# Fitting a nanobody to a bacterial DUF4258 protein

This site mixes long, positively charged side chains with aromatic and aliphatic ones. A binder has to cover the greasy parts without stripping water from charges it cannot pair. The target is a bacterial DUF4258 domain-containing protein, possibly a single domain of it, and the binder is a nanobody. Every structure and outcome here is predicted, not measured.

Target: MAILKLKSNSTIKFSSHAIQRMFERGFKKESVVKAVRNGEIIKEYPNDKPYPSYLLLAMANNEILHIVIAYNKIENEVYIVTVYSPDKKIWSDDFRQRRK

Starting nanobody: QVQLVESGGSLVQPGGSLRLSCAASGRDLSDYDVGWFRQAPGKEREFVAAIDSLQGKPNYADSAKGRFTLSRDNTKNTVYLQMNSLKPDDTAVYYCAAGRHLFISTSPKNWAYWGQGTQVTVSS

A model of the two together, with the target as the first chain:
């Protein structure tokens, strides 16, 4: 459901925090939008407020990224909450699961 | 719903150490930011430390920096607060909290789930 809507017609918006983190890491908005639309949902947080959130595994600039989004289903709006490069010390080799 | 149970609170002499545990059931704690707050008699509940769910980045109150260390054991669904060099001013009920946040919050009202508390007393 969420992946299909992200790929087709969702409006994508950025929080001020996400813009700051992207600037610090040198990511352009366009690159992150493309990464979100092509990303794989690896975790879902359906009870998050004010909207359900999702952790995406994606690529931008030949780098592996984790992107946190919040989804307003009523308005079909995706809010990019934060972007970061997952740490192999914390995440599995494929970056889909947290190491135990 | 996530249910949190703190343990490890005790009476200890100044300079001593304690390890507090926050064990969860119902949900995987690795999906949540986990924080520790404390409340001394007659005072408001105050932030001690927290660890975020995604990057594992710890945040410490100034009073805890250098003395307290957070860690997470996902196989036991538990977060630990190692408290060293304890002082009488550290005497309080310590609460574990869980939530999901854009930023780690130091305000108790922004945390969704709370444990019952565990008493730490630092006294000669």
């Amino acid at each position: 459901m969420a992946i299909l809507k992200l790929k087709s017609n969702s409006t994508i918006k950025f929080s001020s925090h996400a813009i700051q983190r992207m600037f610090e890491r040198g990511f352009k908005k366009e690159s992150v939008v493309k990464a979100v639309r092509n990303g794989e949902i690896i975790k879902e947080y359906p009870n998050d407020k004010p909207y359900p959130s999702y952790l995406l595994l994606a690529m931008a600039n030949n780098e592996i990224l984790h992107i946190v989004i919040a989804y307003n289903k009523i308005e079909n709006e995706v809010y990019i909450v934060t972007v970061y490069s997952p740490d192999k010390k914390i995440w599995s080799d494929d970056f889909r699961q947290r190491r135990k | 719903q996530v249910q949190l149970v703190e343990s490890g609170g005790s009476l200890v002499q100044p300079g001593g150490s304690l390890r507090l545990s926050c064990a969860a059931s119902g949900r995987d704690l690795s999906d949540y930011d986990v924080g520790w707050f404390r409340q001394a008699p007659g005072k408001e509940r105050e932030f001690v430390a927290a660890i975020d769910s995604l990057q594992g980045k710890p945040n410490y109150a100034d009073s805890a920096k250098g003395r307290f260390t957070l860690s997470r054991d996902n196989t036991k669904n538990t977060v630990y607060l190692q408290m060293n060099s304890l002082k009488p001013d550290d005497t309080a009920v310590y609460y574990c909290a869980a939530g999901r946040h854009l930023f780690i919050s130091t305000s108790p009202k922004n945390w969704a789930y709370w444990g019952q508390g565990t008493q730490v007393t630092v006294s000669s």

Numbering runs sequentially along each chain, with no antibody scheme. Substitutions are always in the binder, and each round builds on the template, the best design so far. The starting template has no reliable pose on the target.

## Around the CDR loops

Round 1 makes R100I+L102H, and predicted binding is diminished. CDR3 trades a charge for a branched hydrocarbon, and a leucine for a polar ring. Neither version docks convincingly, so contacts cannot explain the drop.

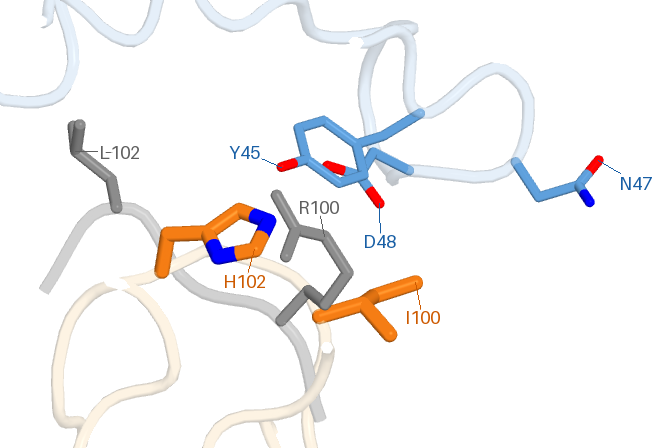
R100I+L102H near target Y45, N47 and D48, with the old binder laid onto the new pose, old side chains gray, new ones orange and target residues blue. In every panel, a dashed line is a polar contact in that particular model; the text counts only contacts that most of the models share.

In round 2, L54V is predicted to make a poorer binder than the template. Valine shortens this CDR2 side chain and branches closer to the backbone. Lost reach could matter, but the pose remains uncertain.

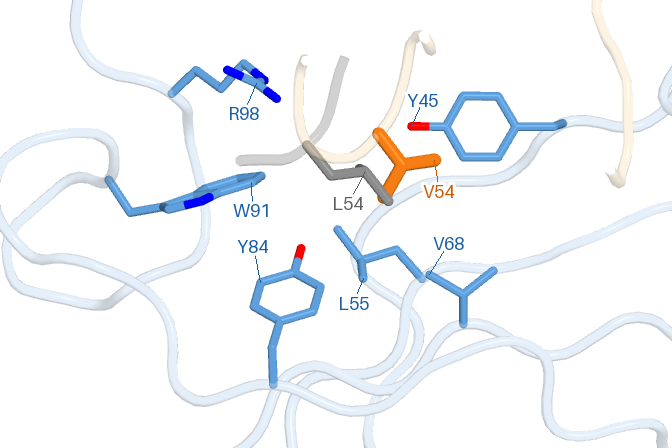
L54V with target residues including L55, Y84 and W91.

Round 3 brings Q55R+R100S, and computed affinity worsens. An arginine appears in CDR2 while another leaves CDR3, again with no dependable pose. Both variants lacking binder R100 fare worse, though neither isolates it.

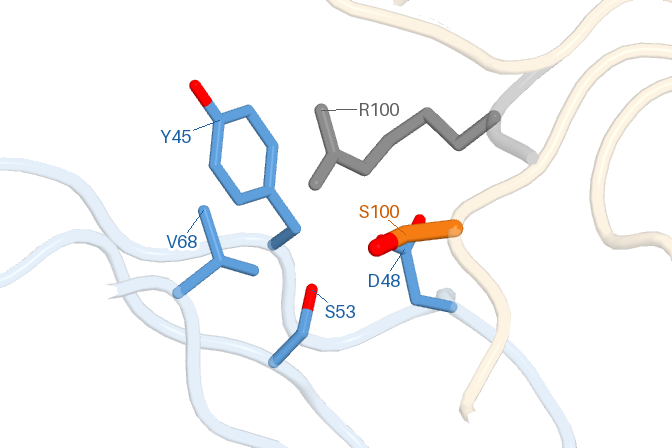
R100S with target Y45, D48, S53 and V68.

By the calculation, round 4's D31V+L54A should lower affinity. CDR1 loses an acid and CDR2 loses most of a hydrophobic side chain. The binder still does not settle, and the starting sequence stays the template.

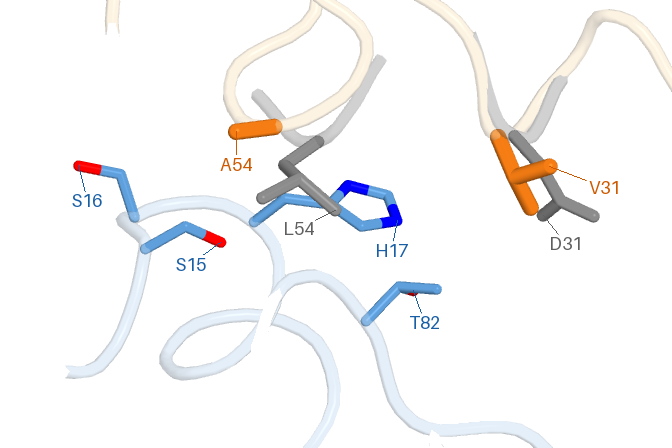
D31V+L54A with target S15, S16, H17 and T82, the old binder laid onto the new pose.

With D52E in round 5, predicted binding goes up. Glutamate keeps the CDR2 charge and extends it by a methylene. The design now has a credible pose, yet E52 makes no consistent target contact, so the reason is unclear. D52E enters the template.

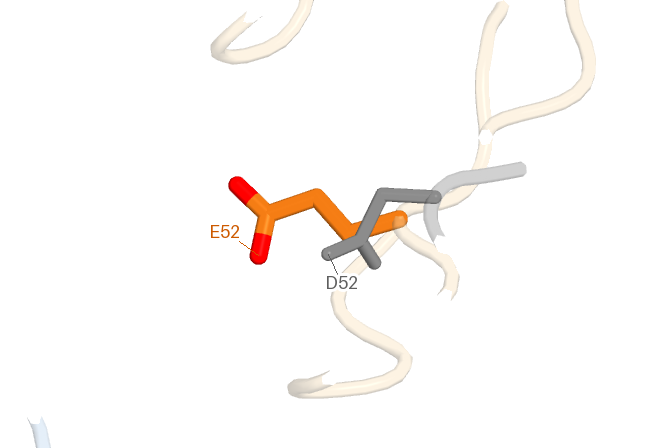
D52E, with no target residue near enough to draw.

## The CDR3 tip and the CDR2 turn

Round 6 makes F103A, and modelled binding weakens. Binder F103, in CDR3, rests against target H17 on a helix and T82 on a strand. With alanine there is no reliable pose, suggesting that the ring helps hold the loop in place.

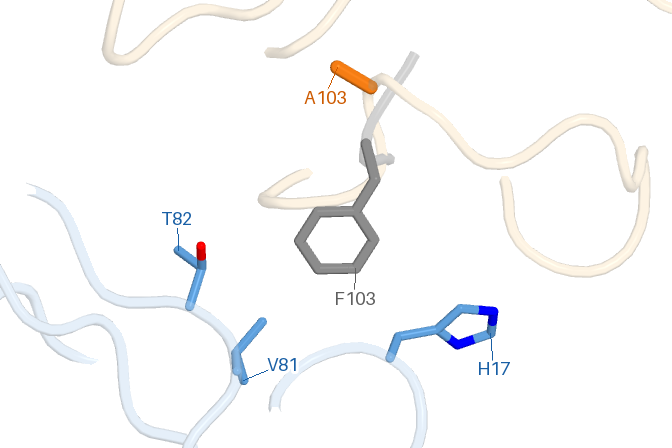
F103A with target H17, V81 and T82.

In round 7, Q55R+G56D+I104L is predicted to bind less well than the template. Beforehand, binder Q55 hydrogen-bonds to target R25 and lies against Y84, binder G56 grazes target I90, and binder I104 has no lasting contact. Afterward the pose is uncertain, and no single substitution can be blamed.

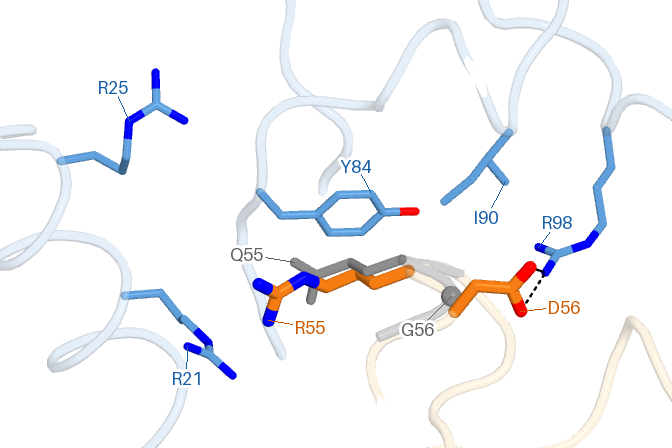
Q55R+G56D with target R21, R25, Y84, I90 and R98.

Round 8 tries Q55R+G56D alone, and computed affinity again falls. This time the pose holds, which suggests I104L contributed to its loss in round 7. Binder D56 packs against target I90 and forms a salt bridge with R98. Binder R55 keeps the contact with target Y84 but gives up the R25 hydrogen bond and sits near the like charge of R21.

Elsewhere, binder R72 approaches target R98, binder S30 loses its backbone hydrogen bond to that arginine, and binder T75 leaves target K100. These costs may outweigh the new ion pair.

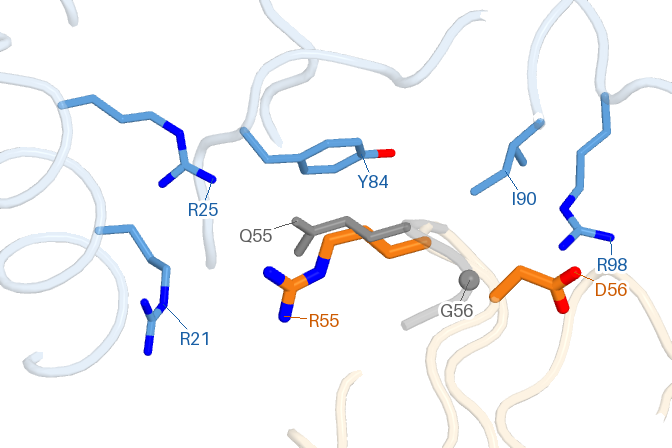
Q55R+G56D beside target R21, R25, Y84, I90 and R98.

Round 9's G56D+H101W+A112K should raise affinity, according to the model. In CDR3, binder H101 hydrogen-bonds to target D48 and S53 and touches V68. Tryptophan keeps those interactions and extends the packing to target Y45, S53 and V81. An indole suits this spot, offering a broad nonpolar face while retaining an NH donor.

Binder D56 again pairs with target R98, with the same side effects at binder S30, R72 and T75. Binder L54 gains contact with target L55, while position 112 stays out of steady contact. W101 is a plausible source of the gain, but it is not isolated. All three substitutions carry forward.

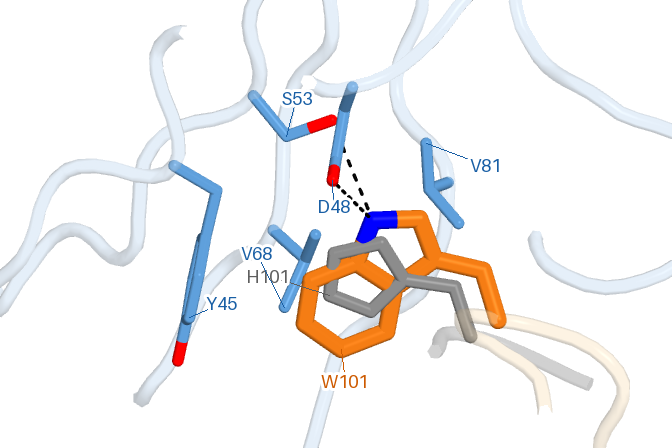
H101W with target Y45, D48, S53, V68 and V81.

If Q55P+F103K is applied in round 10, predicted binding goes down. Proline still touches target Y84, but lysine keeps only H17, losing the phenylalanine's contacts with target V81 and T82. A charged, flexible chain is probably a poor stand-in for the ring. Binder L54 also loses its backbone hydrogen bond to target W91. Binder S30 regains its bond to target R98 and binder R72 moves away from that charge, evidently without compensating.

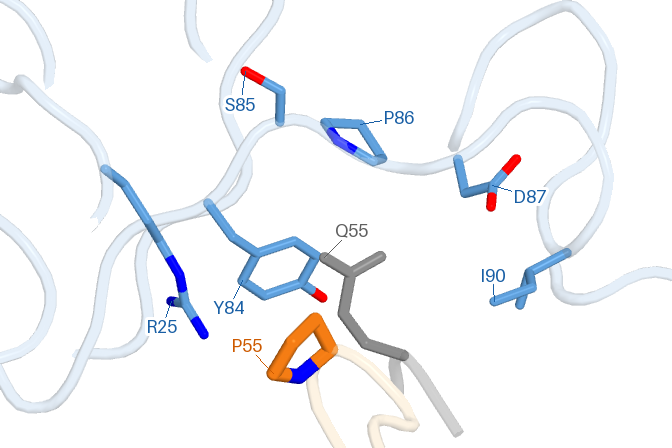
Q55P with target residues including R25, Y84 and I90.

## CDR1 and its CDR2 neighbours

Round 11 makes S30G+D31E, and expected binding is reduced. Binder position 30 swaps packing against target R98 for a backbone hydrogen bond. Binder E31 keeps the aspartate's salt bridge to target K43 and hydrogen-bonds to Y45 instead of packing against it. Meanwhile, binder L54 loses target L55. The new polar contacts may not repay the lost packing.

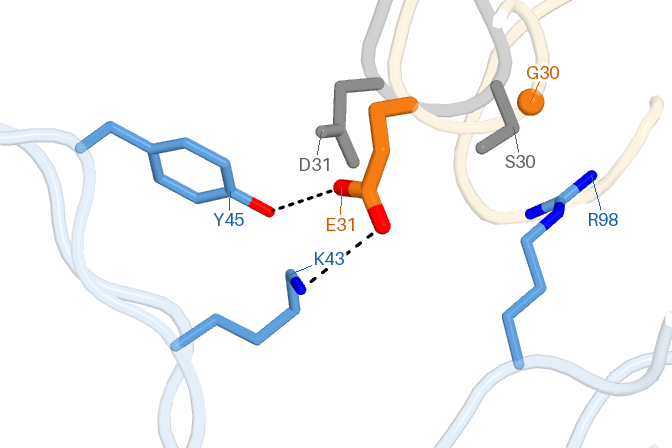
S30G+D31E with target K43, Y45 and R98.

In round 12, S30Y+S53D+L54V is predicted to make a far poorer binder than the template. Beforehand, binder S30 lies against target R98 and binder S53 just brushes it. Binder L54 nestles among target L55, Y84 and W91, with a backbone hydrogen bond to W91. The variant has no trustworthy pose. Shortening the leucine probably hurts, consistent with round 2, though the bulky tyrosine or the new acid could contribute.

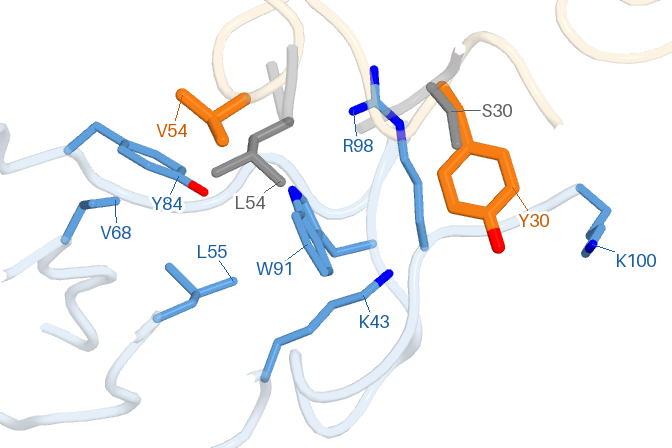
S30Y and L54V with target residues including L55, Y84, W91 and R98.

Round 13 brings D31W+Q55Y, and computed affinity worsens sharply. Large aromatics replace binder D31, which pairs with target K43 and touches Y45, and binder Q55, which rests on target Y84. The pose becomes unreliable. Tryptophan cannot replace the salt bridge, and either ring may crowd its surroundings.

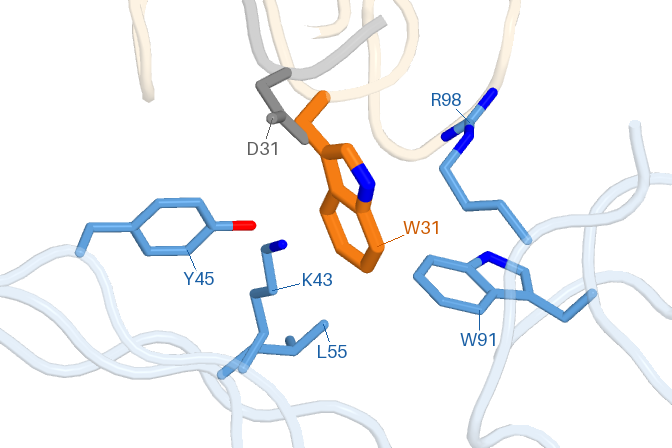
D31W with target K43, Y45, L55, W91 and R98.

## CDR2 beside the helix, and the flanks of CDR3

In the model, round 14's Q55R+P58T should raise affinity. Binder R55 keeps the packing on target Y84 but lies near R21, another positive charge. Neither proline nor threonine at binder position 58 touches the target consistently, so the contacts do not explain the gain. Removing proline might relax CDR2, and Q55R's earlier appearances in losing combinations argue against crediting arginine alone. Both join the template.

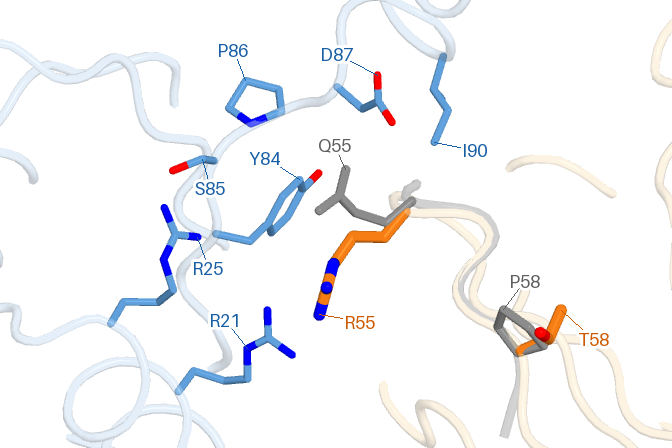
Q55R+P58T with target residues including R21, R25, Y84 and I90.

With R55W in round 15, predicted binding drops a long way. Tryptophan removes the like-charge pairing with target R21 and still touches Y84. However, binder L54 loses target L55, and binder W101 loses target V81. The rigid indole may displace the binder enough to loosen both hydrophobic patches.

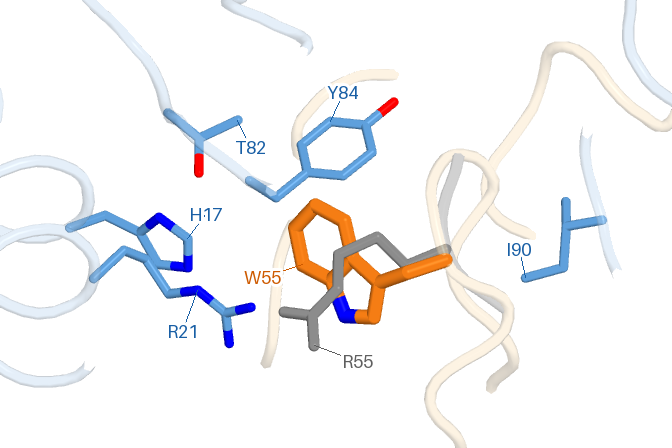
R55W with target H17, R21, T82, Y84 and I90.

Round 16 makes G99A+N110K, and predicted binding is enhanced. Neither CDR3 position has a steady target contact before or after, so any explanation is indirect. Alanine might stiffen the backbone leading into binder R100 and W101, but its effect cannot be separated from the lysine's. Both carry forward.

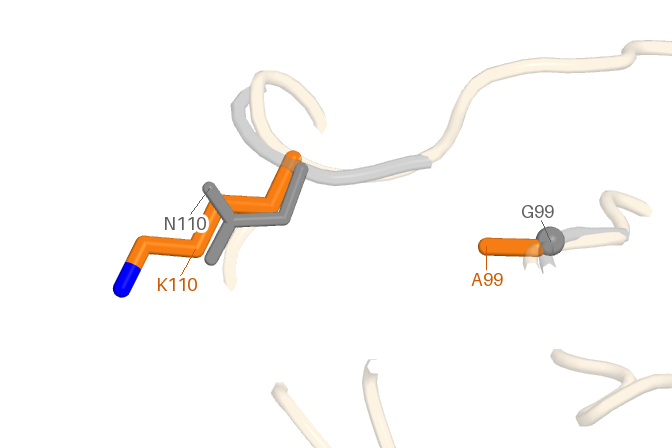
G99A+N110K, with no target residue within drawing range.

In round 17, D31Y+R55W+D56W is predicted to bind far more weakly than the template. Binder D31 loses the carboxylate that pairs with target K43, and its Y45 contacts are no longer assured. Binder D56, which pairs with target R98 and touches I90, also loses its charge. R55W, already costly alone, replaces the arginine lying on target Y84 near R21 and R25. No convincing pose remains.

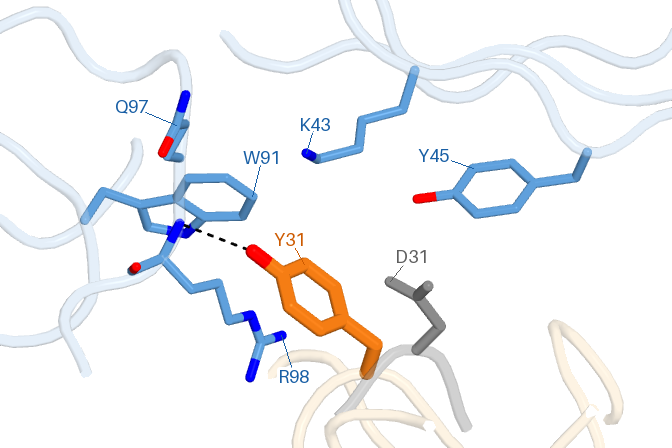
D31Y with target K43, Y45, W91, Q97 and R98.

## The whole interface

The best design is the round 16 template, carrying D52E+Q55R+G56D+P58T+G99A+H101W+N110K+A112K. It is predicted to bind far better than the start, with moderate confidence in the interface.

Final nanobody: QVQLVESGGSLVQPGGSLRLSCAASGRDLSDYDVGWFRQAPGKEREFVAAIESLRDKTNYADSAKGRFTLSRDNTKNTVYLQMNSLKPDDTAVYYCAAARWLFISTSPKKWKYWGQGTQVTVSS

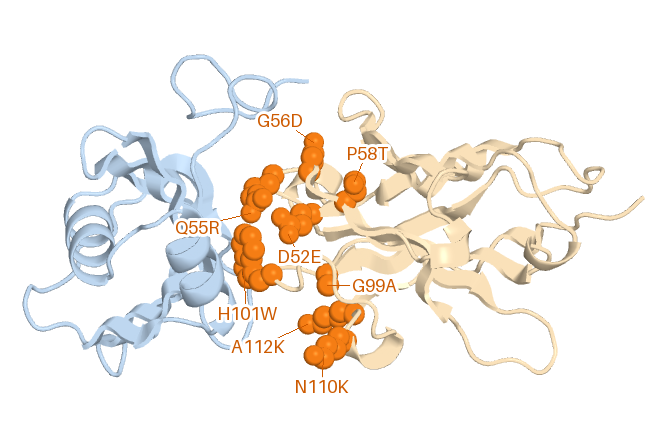
The final complex, with the target pale blue, the binder pale orange and side chains that differ from the start as orange spheres.

The predictions favor well-fitted hydrophobic side chains surrounded by ion pairs. Binder position 54 suits a leucine reaching target L55, Y84 and W91. Position 101 suits a tryptophan that covers target Y45, V68 and V81 while hydrogen-bonding to D48 and S53. Position 103 suits a phenylalanine against target H17 and T82.

Around these, the final model pairs binder D31 with target K43, binder E52 with target R21, and binder D56 with target R98. Binder R100 meets the target's acidic D48. Charge matching is imperfect, since binder R55, K57 and R72 all remain near target arginines.

The predictions disfavor shrinking binder L54 or F103 and putting tryptophan at position 55. Combinations that replace the acids at 31 or 56 with aromatics also fare badly. Above all, they favor keeping the packing around L54, W101 and F103 intact, even when a substitution offers a new hydrogen bond or removes a repulsion.